A binder for this site on ribosome-binding factor A from Alphaproteobacteria had to meet two kinds of surface at once: a helix displaying aromatic and aliphatic side chains, and neighboring strands where acidic and basic groups lay beside hydrophobic ones. All the structures and binding outcomes described here were computed, and none was measured.

The target sequence was: MGKTAGKMPSQRQLRVAEEIRHALVNIFQRGELRDPQLANISVTVSEVRVSPDLKKAIAFVTPFGGGEAEPLITAMGRATPFIRHRLGQELTLKFVPTISFQADHSFDYAERISEVLRSAVSGSKR

The starting minibinder, of 82 residues, was: SREREEALEEIFELAKHFYRRFKRHLQEALGPYRGASVELLKAAVRAVGPIVREGIASNDDRETPEAVRALDAAVERILSSQ

Predicted complex (target, then binder):
Amino acid sequence: MGKTAGKMPSQRQLRVAEEIRHALVNIFQRGELRDPQLANISVTVSEVRVSPDLKKAIAFVTPFGGGEAEPLITAMGRATPFIRHRLGQELTLKFVPTISFQADHSFDYAERISEVLRSAVSGSKR
Amino acid sequence: SREREEALEEIFELAKHFYRRFKRHLQEALGPYRGASVELLKAAVRAVGPIVREGIASNDDRETPEAVRALDAAVERILSSQ
């Protein structure tokens, strides 16, 4: 692999990311979010990425059961101040990173890949 | 060939730039073509490459331009191979 070592997350970034992911799962499981669009949705937190300076974090989420991601992301944006406050209570870090939420699109891409392979390579004659 | 296998493995590692789970998805999708004819592998890579590129390029990260260049190079190594 030709990539430099500086492009890989440090052990510190990985540890902080996992701590944040675990805390987010706990916050969501406790049902403490008051937003009506979040009250009846199970959320999967698939990955957290933390900046090298540990000041920013991106949490990648999917609605459990495959619903639309955009309304989920919008609602989580509204809930971010509450979520960050709760992270401060759950984490042992000196300060809580700024957190944002993005959809985990990996399953959508996997489905697109399967379709294109069926139509372009193995299913060329329909 | 060893060159095609190395290029394919590089594509799988670059998929983690989008999401770590995407590597697994890509390995599952392209797995059947690793032992297939060179023509079938090239067709599969040609069809899938733009989708992988789109995923990697969507990452708003300082390292994204390099990841895209590495992907393009790996794809080209496969498509130009015999």

In the starting model, the binder's second and third helices lay against the target helix. Binder Phe22, Ala47, Val48 and Ile51 together covered target Tyr109, Ile113, Val116 and Leu117, while binder Glu54 formed a salt bridge with target Arg112. Near the strands, the backbone of binder Phe18 hydrogen-bonded to target Arg49, and binder Tyr19 rested on target Phe60. Each variant was made from and compared with the baseline, meaning the best design up to that point.

Glu13Asp, in the binder's first helix, left predicted affinity about the same. The replacement kept the charge and shortened a side chain that had no consistent contact with the target in either form. Elsewhere, binder Glu54 lost its hydrogen bond to target Tyr109 without evident cost. The starting design remained the baseline.

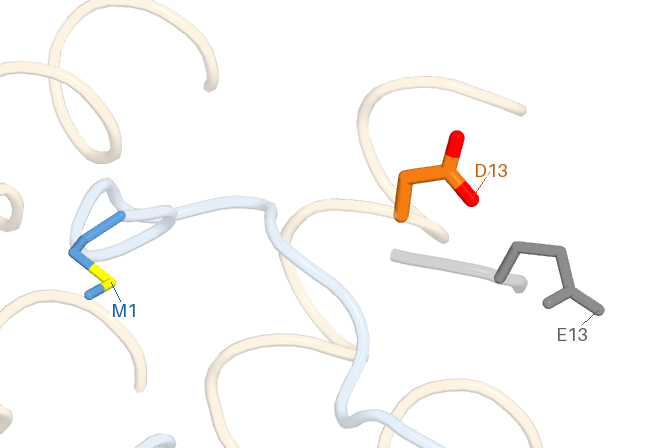
Glu13Asp is shown with target Met1, with the old side chain in gray, the new one in orange and the target in blue. Each close-up shows one of several predicted models, with close polar atoms joined by dashes; the text counts only contacts that most of the models share.

The variant Phe22Asn + Glu63Asp + Ala67Tyr was predicted to bind more weakly, and it could not be placed reliably on the target. Binder Phe22, in the second helix, had packed against target Tyr109 and Ile113, whereas the other two positions, in the fourth helix, made little or no contact. Trading an aromatic ring for a small polar amide was the likeliest cause, although the three changes were not separated.

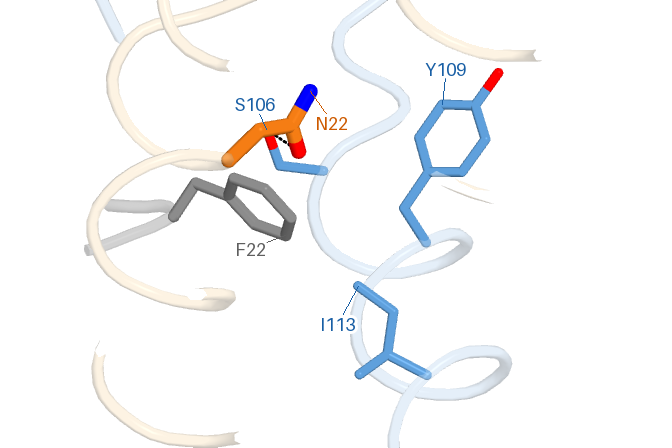
Phe22Asn is shown with target Ser106, Tyr109 and Ile113.

With Gly55Ala + Asn59Val, predicted affinity rose, and the pair entered the baseline. In the binder's third helix, Gly55 had only grazed target Tyr109, but alanine packed against it. The loop valine kept the asparagine's slight contact with target Arg49 and also brushed Ile58 and Gln102. An added methyl could both fill space beside the ring and steady the helix, though neither replacement could be credited alone.

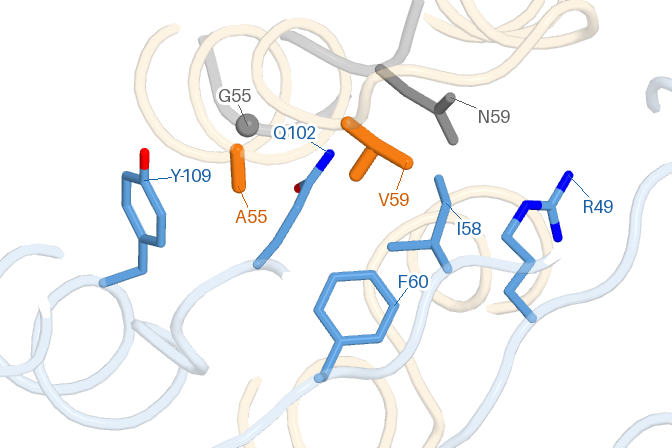
Gly55Ala and Asn59Val are shown with target Arg49, Ile58, Phe60, Gln102 and Tyr109.

Ile51Val + Arg62His was computed to be unfavorable. The third-helix valine still reached target Tyr109, Arg112, Ile113 and Val116, and the loop histidine settled against target Pro52, where the arginine had only skimmed Asp53. Binder Phe18 lost its packing on target Phe60, and binder Tyr19 its hydrogen bond to target Ser106. These indirect losses may have mattered, but the contacts did not single out either replacement.

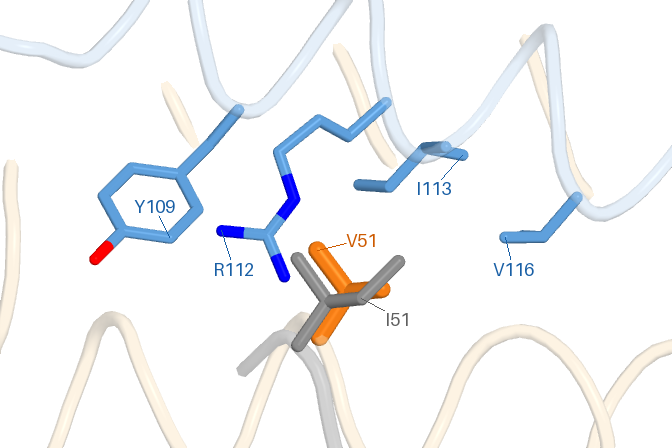
Ile51Val is shown with target Tyr109, Arg112, Ile113 and Val116.

Phe22Leu on its own made predicted affinity fall sharply, leaving no trustworthy model of the complex. Leucine preserved the hydrophobic character of the side chain that had lain against target Tyr109 and Ile113. Hydrophobicity alone therefore seemed insufficient, and this patch probably needed the reach and flat face of the phenyl ring.

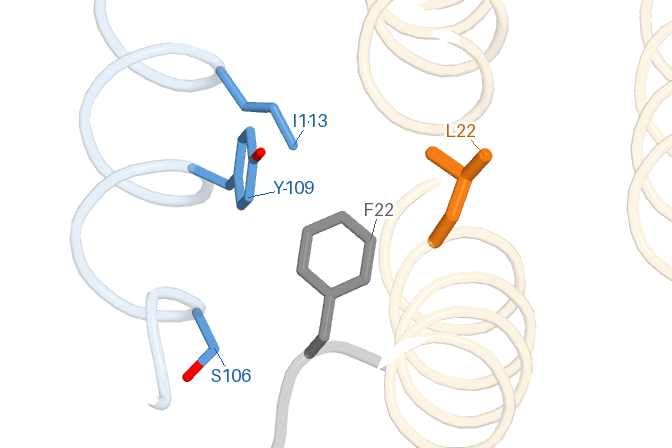
Phe22Leu is laid onto the baseline pose beside target Ser106, Tyr109 and Ile113.

Val59Glu + Asp61Tyr + Arg77Tyr was predicted to bind far more weakly, and its placement was uncertain. Both binder loop residues, Val59 and Asp61, had lightly touched target Arg49 and Ile58, while binder Arg77 in the fourth helix had no regular partner. Moving a charge and adding bulk may have disturbed the loop, but such faint contacts did not explain so large a loss.

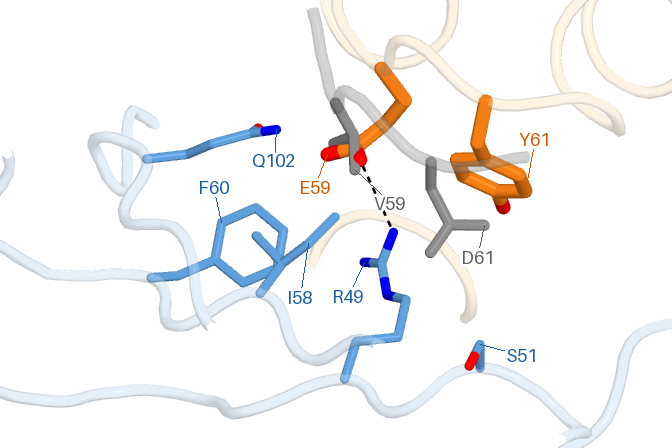
Val59Glu and Asp61Tyr are shown with target Arg49, Ile58, Phe60 and Gln102.

For Arg21Met + Asp60Leu + Ala73Glu, predicted affinity fell steeply, and no dependable pose emerged. Binder Arg21, in the second helix, had formed a salt bridge with target Asp104, which methionine could not supply. Binder Asp60 had lain at the fringe of target Ile58 and Gln102, and binder Ala73 had no steady contact. The lost ion pair was a plausible contributor, as was putting leucine into a polar loop.

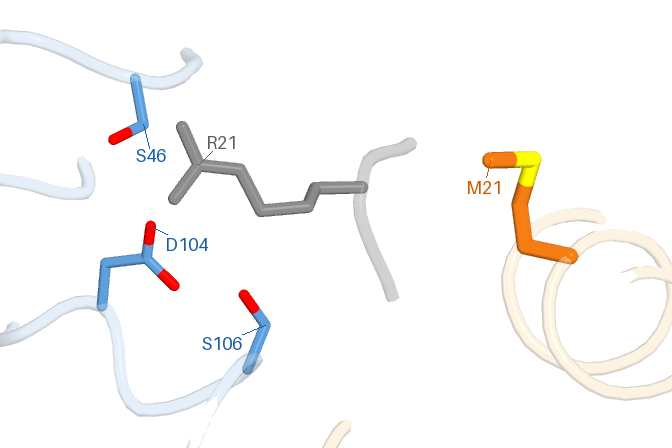
Arg21Met is laid onto the baseline pose beside target Ser46, Asp104 and Ser106.

The single replacement Tyr19Glu, in the loop between the binder's first two helices, was computed to be unfavorable. Tyrosine had packed against target Glu47 and Phe60 and hydrogen-bonded to Asp104 and Ser106. Glutamate gave up those contacts and put a negative charge near target Glu47 and Asp104, so repulsion probably compounded the lost packing.

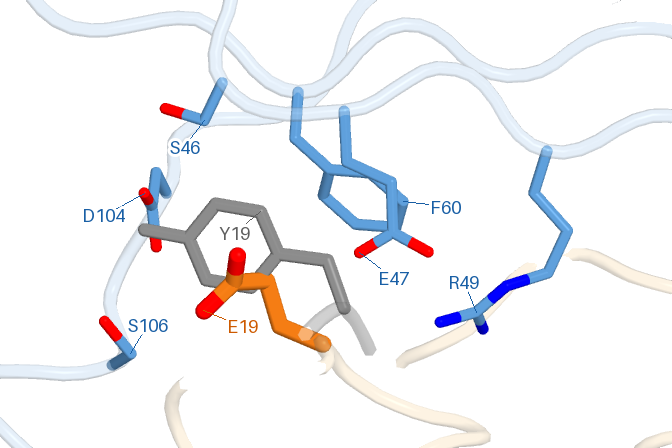
Tyr19Glu is shown with target Glu47, Phe60, Asp104 and Ser106.

Ala47Met + Asp61Glu + Ala73Asp brought a large fall in predicted affinity, with the binding geometry left unresolved. Binder Ala47, in the third helix, had sat directly against target Val116, and methionine may have been too long for that space. The other two positions had little or no contact, although effects on the binder's own fold could not be excluded.

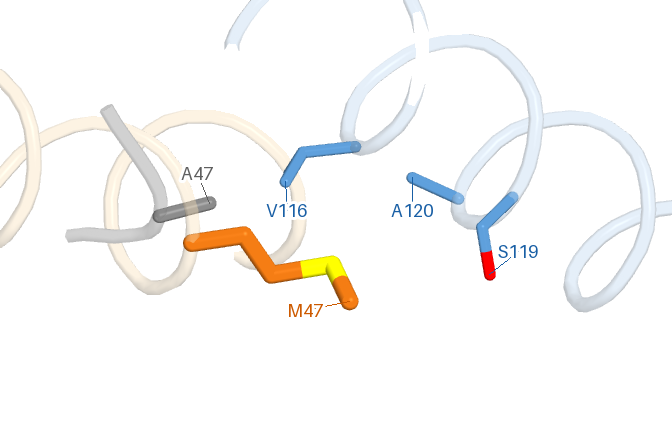
Ala47Met is shown with target Val116, Ser119 and Ala120.

Phe18Ala, at the end of the first helix, was predicted to bind more tightly and became the baseline. The ring had contacted target Phe60, Asp104, His105 and Ser106, whereas alanine made just a backbone hydrogen bond to target Arg49. Binder Tyr19 exchanged its hydrogen bonds for packing on target His105 and Tyr109, and binder Glu66 gained a salt bridge to target Lys7. Removing bulk apparently let this corner seat better, so a side chain with many neighbors was not necessarily helping.

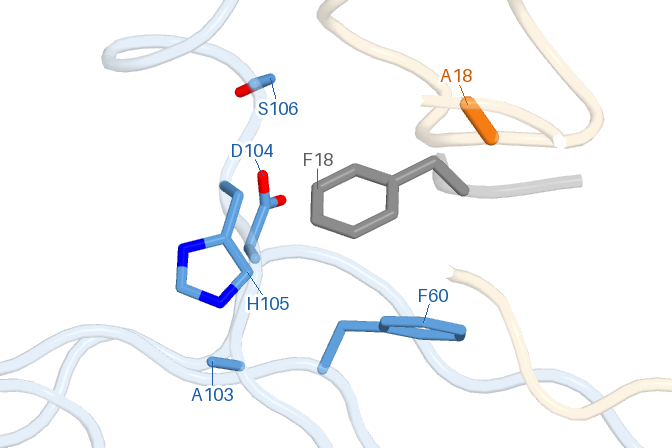
Phe18Ala is shown with target Phe60, Asp104, His105 and Ser106.

Arg62Glu was computed to be roughly neutral and was not carried forward. Neither residue at this binder loop position held a steady contact with the target, which probably explained why even a charge reversal mattered so little.

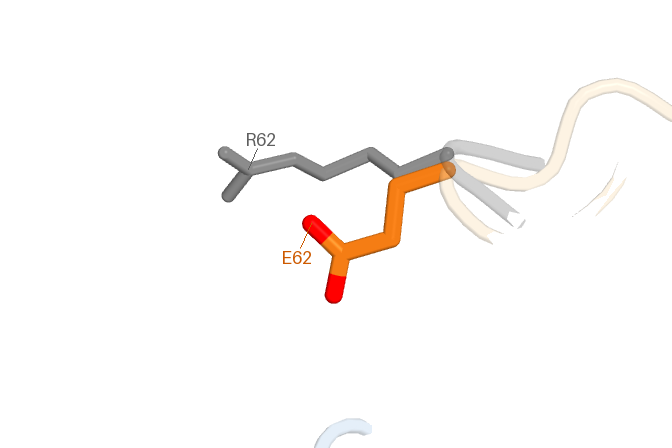
Arg62Glu is shown with no target residue near enough to draw.

With Val48Leu, in the third helix, predicted affinity fell. Leucine met the same target residues as valine, Ile113 and Leu117, but binder Val59 lost the contact it by then had with target Phe60, and the salt bridge to target Lys7 disappeared. The longer side chain may have nudged the binder out of position without gaining a new partner.

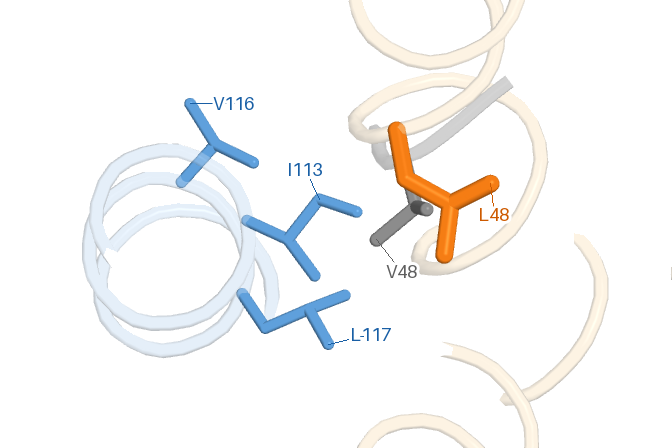
Val48Leu is shown with target Ile113, Val116 and Leu117.

The Phe22Tyr variant was predicted to bind more weakly. Its ring still lay against target Tyr109 and Ile113, but binder Arg21 lost its salt bridge to target Asp104, and binder His25 drew away from target Ser106. Accommodating the hydroxyl seemed to disturb the neighbors, suggesting that the position called for a ring without a polar tip.

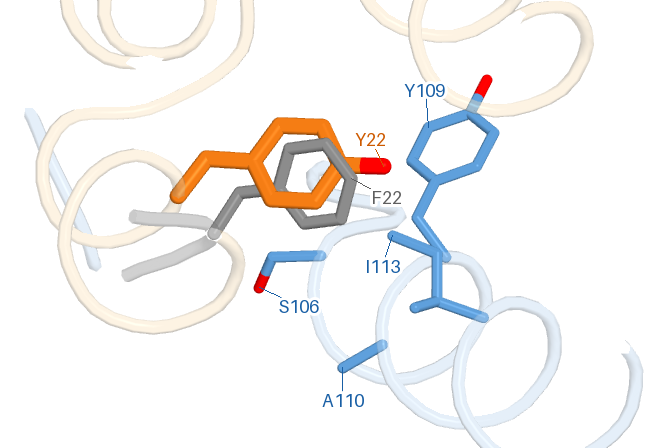
Phe22Tyr is shown with target Ser106, Tyr109, Ala110 and Ile113.

Phe22Tyr + His25Leu was also computed to be unfavorable against the baseline. Tyrosine kept the same partners, and one helical turn away, leucine touched only target Ala110, where histidine had reached Ser106 as well. A more hydrophobic neighbor thus did not restore what the tyrosine had cost.

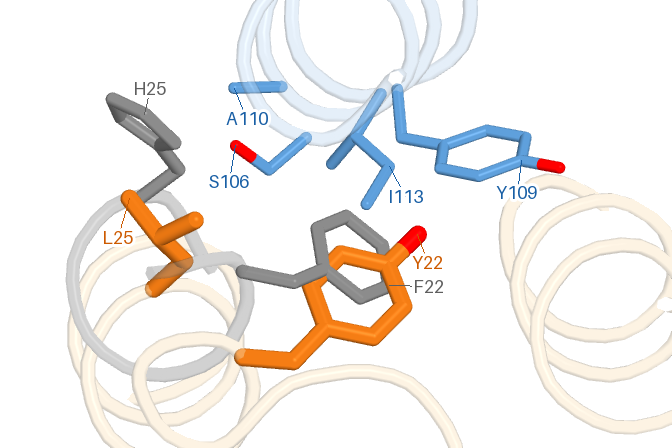
Phe22Tyr and His25Leu are shown with target Ser106, Tyr109, Ala110 and Ile113.

For Tyr19Thr + Ile51Val + Ser58Gly, predicted affinity rose, and all three joined the baseline. Threonine covered less surface than tyrosine but kept target Phe60 and made a hydrogen bond to Ser106. Binder Val51 no longer reached target Val116, and glycine at the end of the third helix brushed target Gln102 instead of Tyr109. A compact, uncharged hydroxyl side chain plausibly suited this partly acidic corner, but its share was not isolated. Ile51Val had now appeared in both a gain and a loss, leaving its own effect unclear.

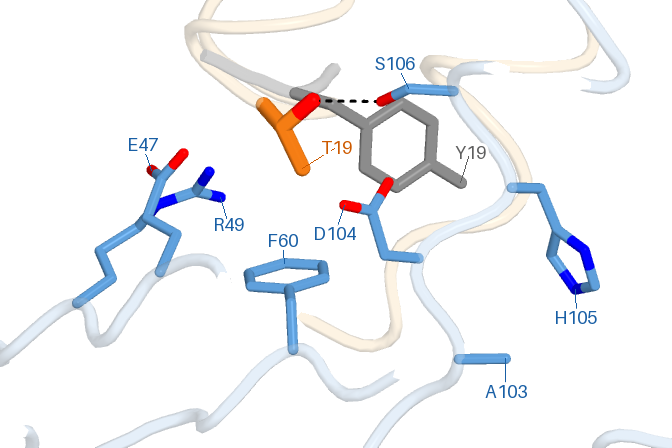
Tyr19Thr is shown with target Glu47, Phe60, Asp104, His105 and Ser106.

Glu54Trp + Asp60Leu was computed to be strongly unfavorable and yielded no convincing pose. Binder Glu54 had packed on target Tyr109 while pairing with Arg112, and the backbone of binder Asp60 had hydrogen-bonded to target Gln102. Tryptophan removed the charge and added considerable bulk. However, Asp60Leu had also been part of an earlier large loss, so either replacement could have been responsible.

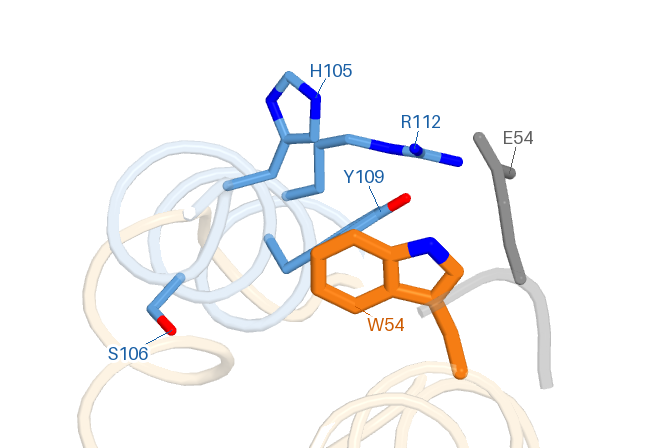
Glu54Trp is laid onto the baseline pose beside target His105, Ser106, Tyr109 and Arg112.

Ala18Leu + Ala44Val lowered predicted affinity. Binder Leu18 packed against target Phe60, Ser106 and Tyr109, and the third-helix Val44 firmed up a marginal contact with target Leu117. Yet the backbone hydrogen bonds from binder positions 16 and 18 to target Arg49 were lost. This fitted the earlier suggestion that bulk at position 18 hindered seating, although the valine may have contributed.

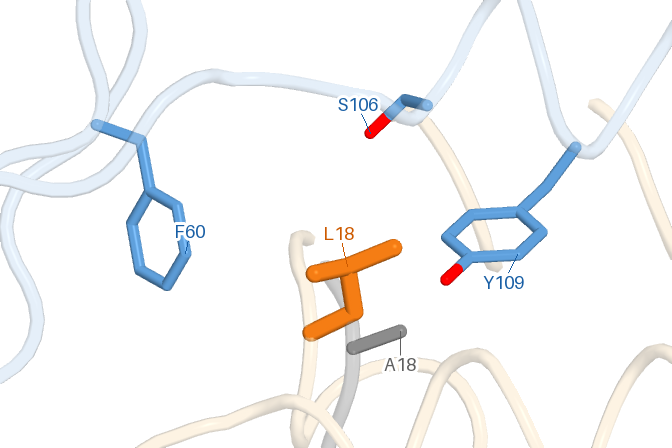
Ala18Leu is shown with target Phe60, Ser106 and Tyr109.

After His17Val, in the first helix, predicted affinity was essentially unchanged, and the baseline kept histidine. Both residues hydrogen-bonded to target Arg49 through the backbone, which presumably made the side chain secondary.

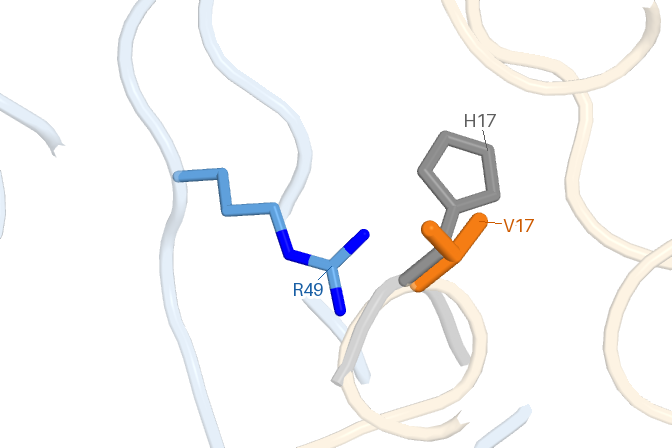
His17Val is shown with target Arg49.

Arg20Ala + Val59Asp was predicted to bind much more weakly. At the start of the second helix, alanine retained the backbone hydrogen bond to target Glu47 but lost the arginine's packing against it. The loop aspartate left target Phe60 and only skimmed Gln102 and His105. Backbone hydrogen bonds from binder His17 to target Arg49 and from binder Asp60 to target Gln102 also vanished. Removing a positive charge beside an acid and placing a carboxylate at a hydrophobic contact could both have hurt.

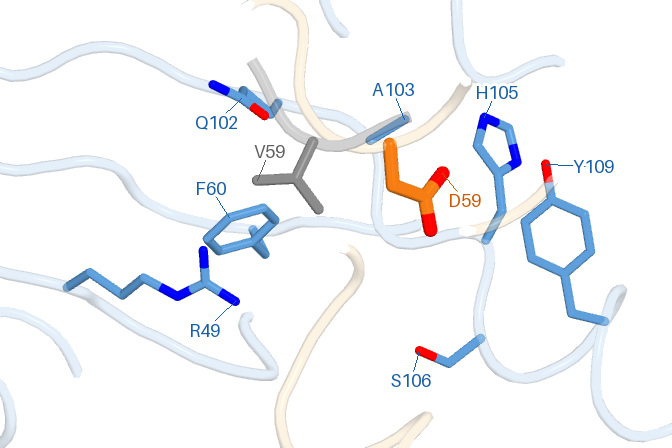
Val59Asp is shown with target Arg49, Phe60, Gln102 and His105.

The best design overall carried Phe18Ala + Tyr19Thr + Ile51Val + Gly55Ala + Ser58Gly + Asn59Val. It was predicted to bind far more tightly than the start, with a confidently modelled interface.

Its sequence was: SREREEALEEIFELAKHATRRFKRHLQEALGPYRGASVELLKAAVRAVGPVVREAIAGVDDRETPEAVRALDAAVERILSSQ

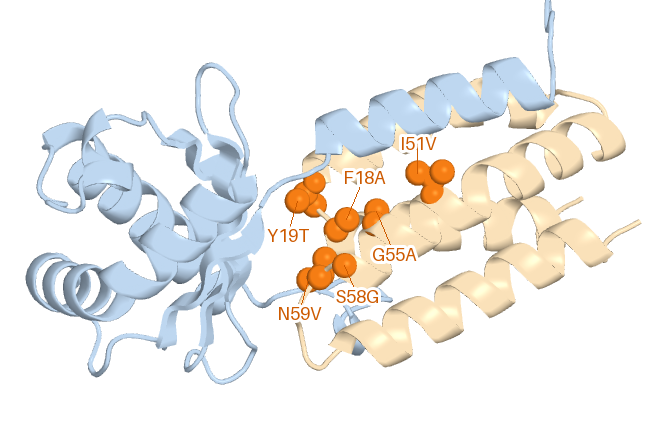
The final complex is shown with the target in pale blue, the binder in pale orange and the side chains that differ from the start as orange spheres.

Along the target helix, the predictions favored a closely fitted hydrophobic face. The clearest preferences were phenylalanine at binder position 22, against target Tyr109 and Ile113, and valine at binder position 48, against target Ile113 and Leu117. Leucine at either position, or tyrosine at 22, lowered predicted affinity. Binder Ala47, Val51 and Ala55 completed that face, with Tyr33 and Leu40 reaching target Val121. Salt bridges from binder Arg21 to target Asp104 and from binder Glu54 to target Arg112 flanked it and appeared worth keeping, though those residues were replaced only in combinations.

Near the strands, the predictions favored compact side chains and backbone hydrogen bonds to target Glu47, Arg49 and Gln102. On the binder, that meant alanine at 18, an uncharged hydrogen-bonding residue such as threonine at 19, arginine retained at 20, and valine at 59 against target Phe60. They argued against bulk at binder position 18 and a negative charge at 19. More tentatively, since the evidence came from combined replacements, they also disfavored an acid at 59, leucine at 60 and a long side chain at 47.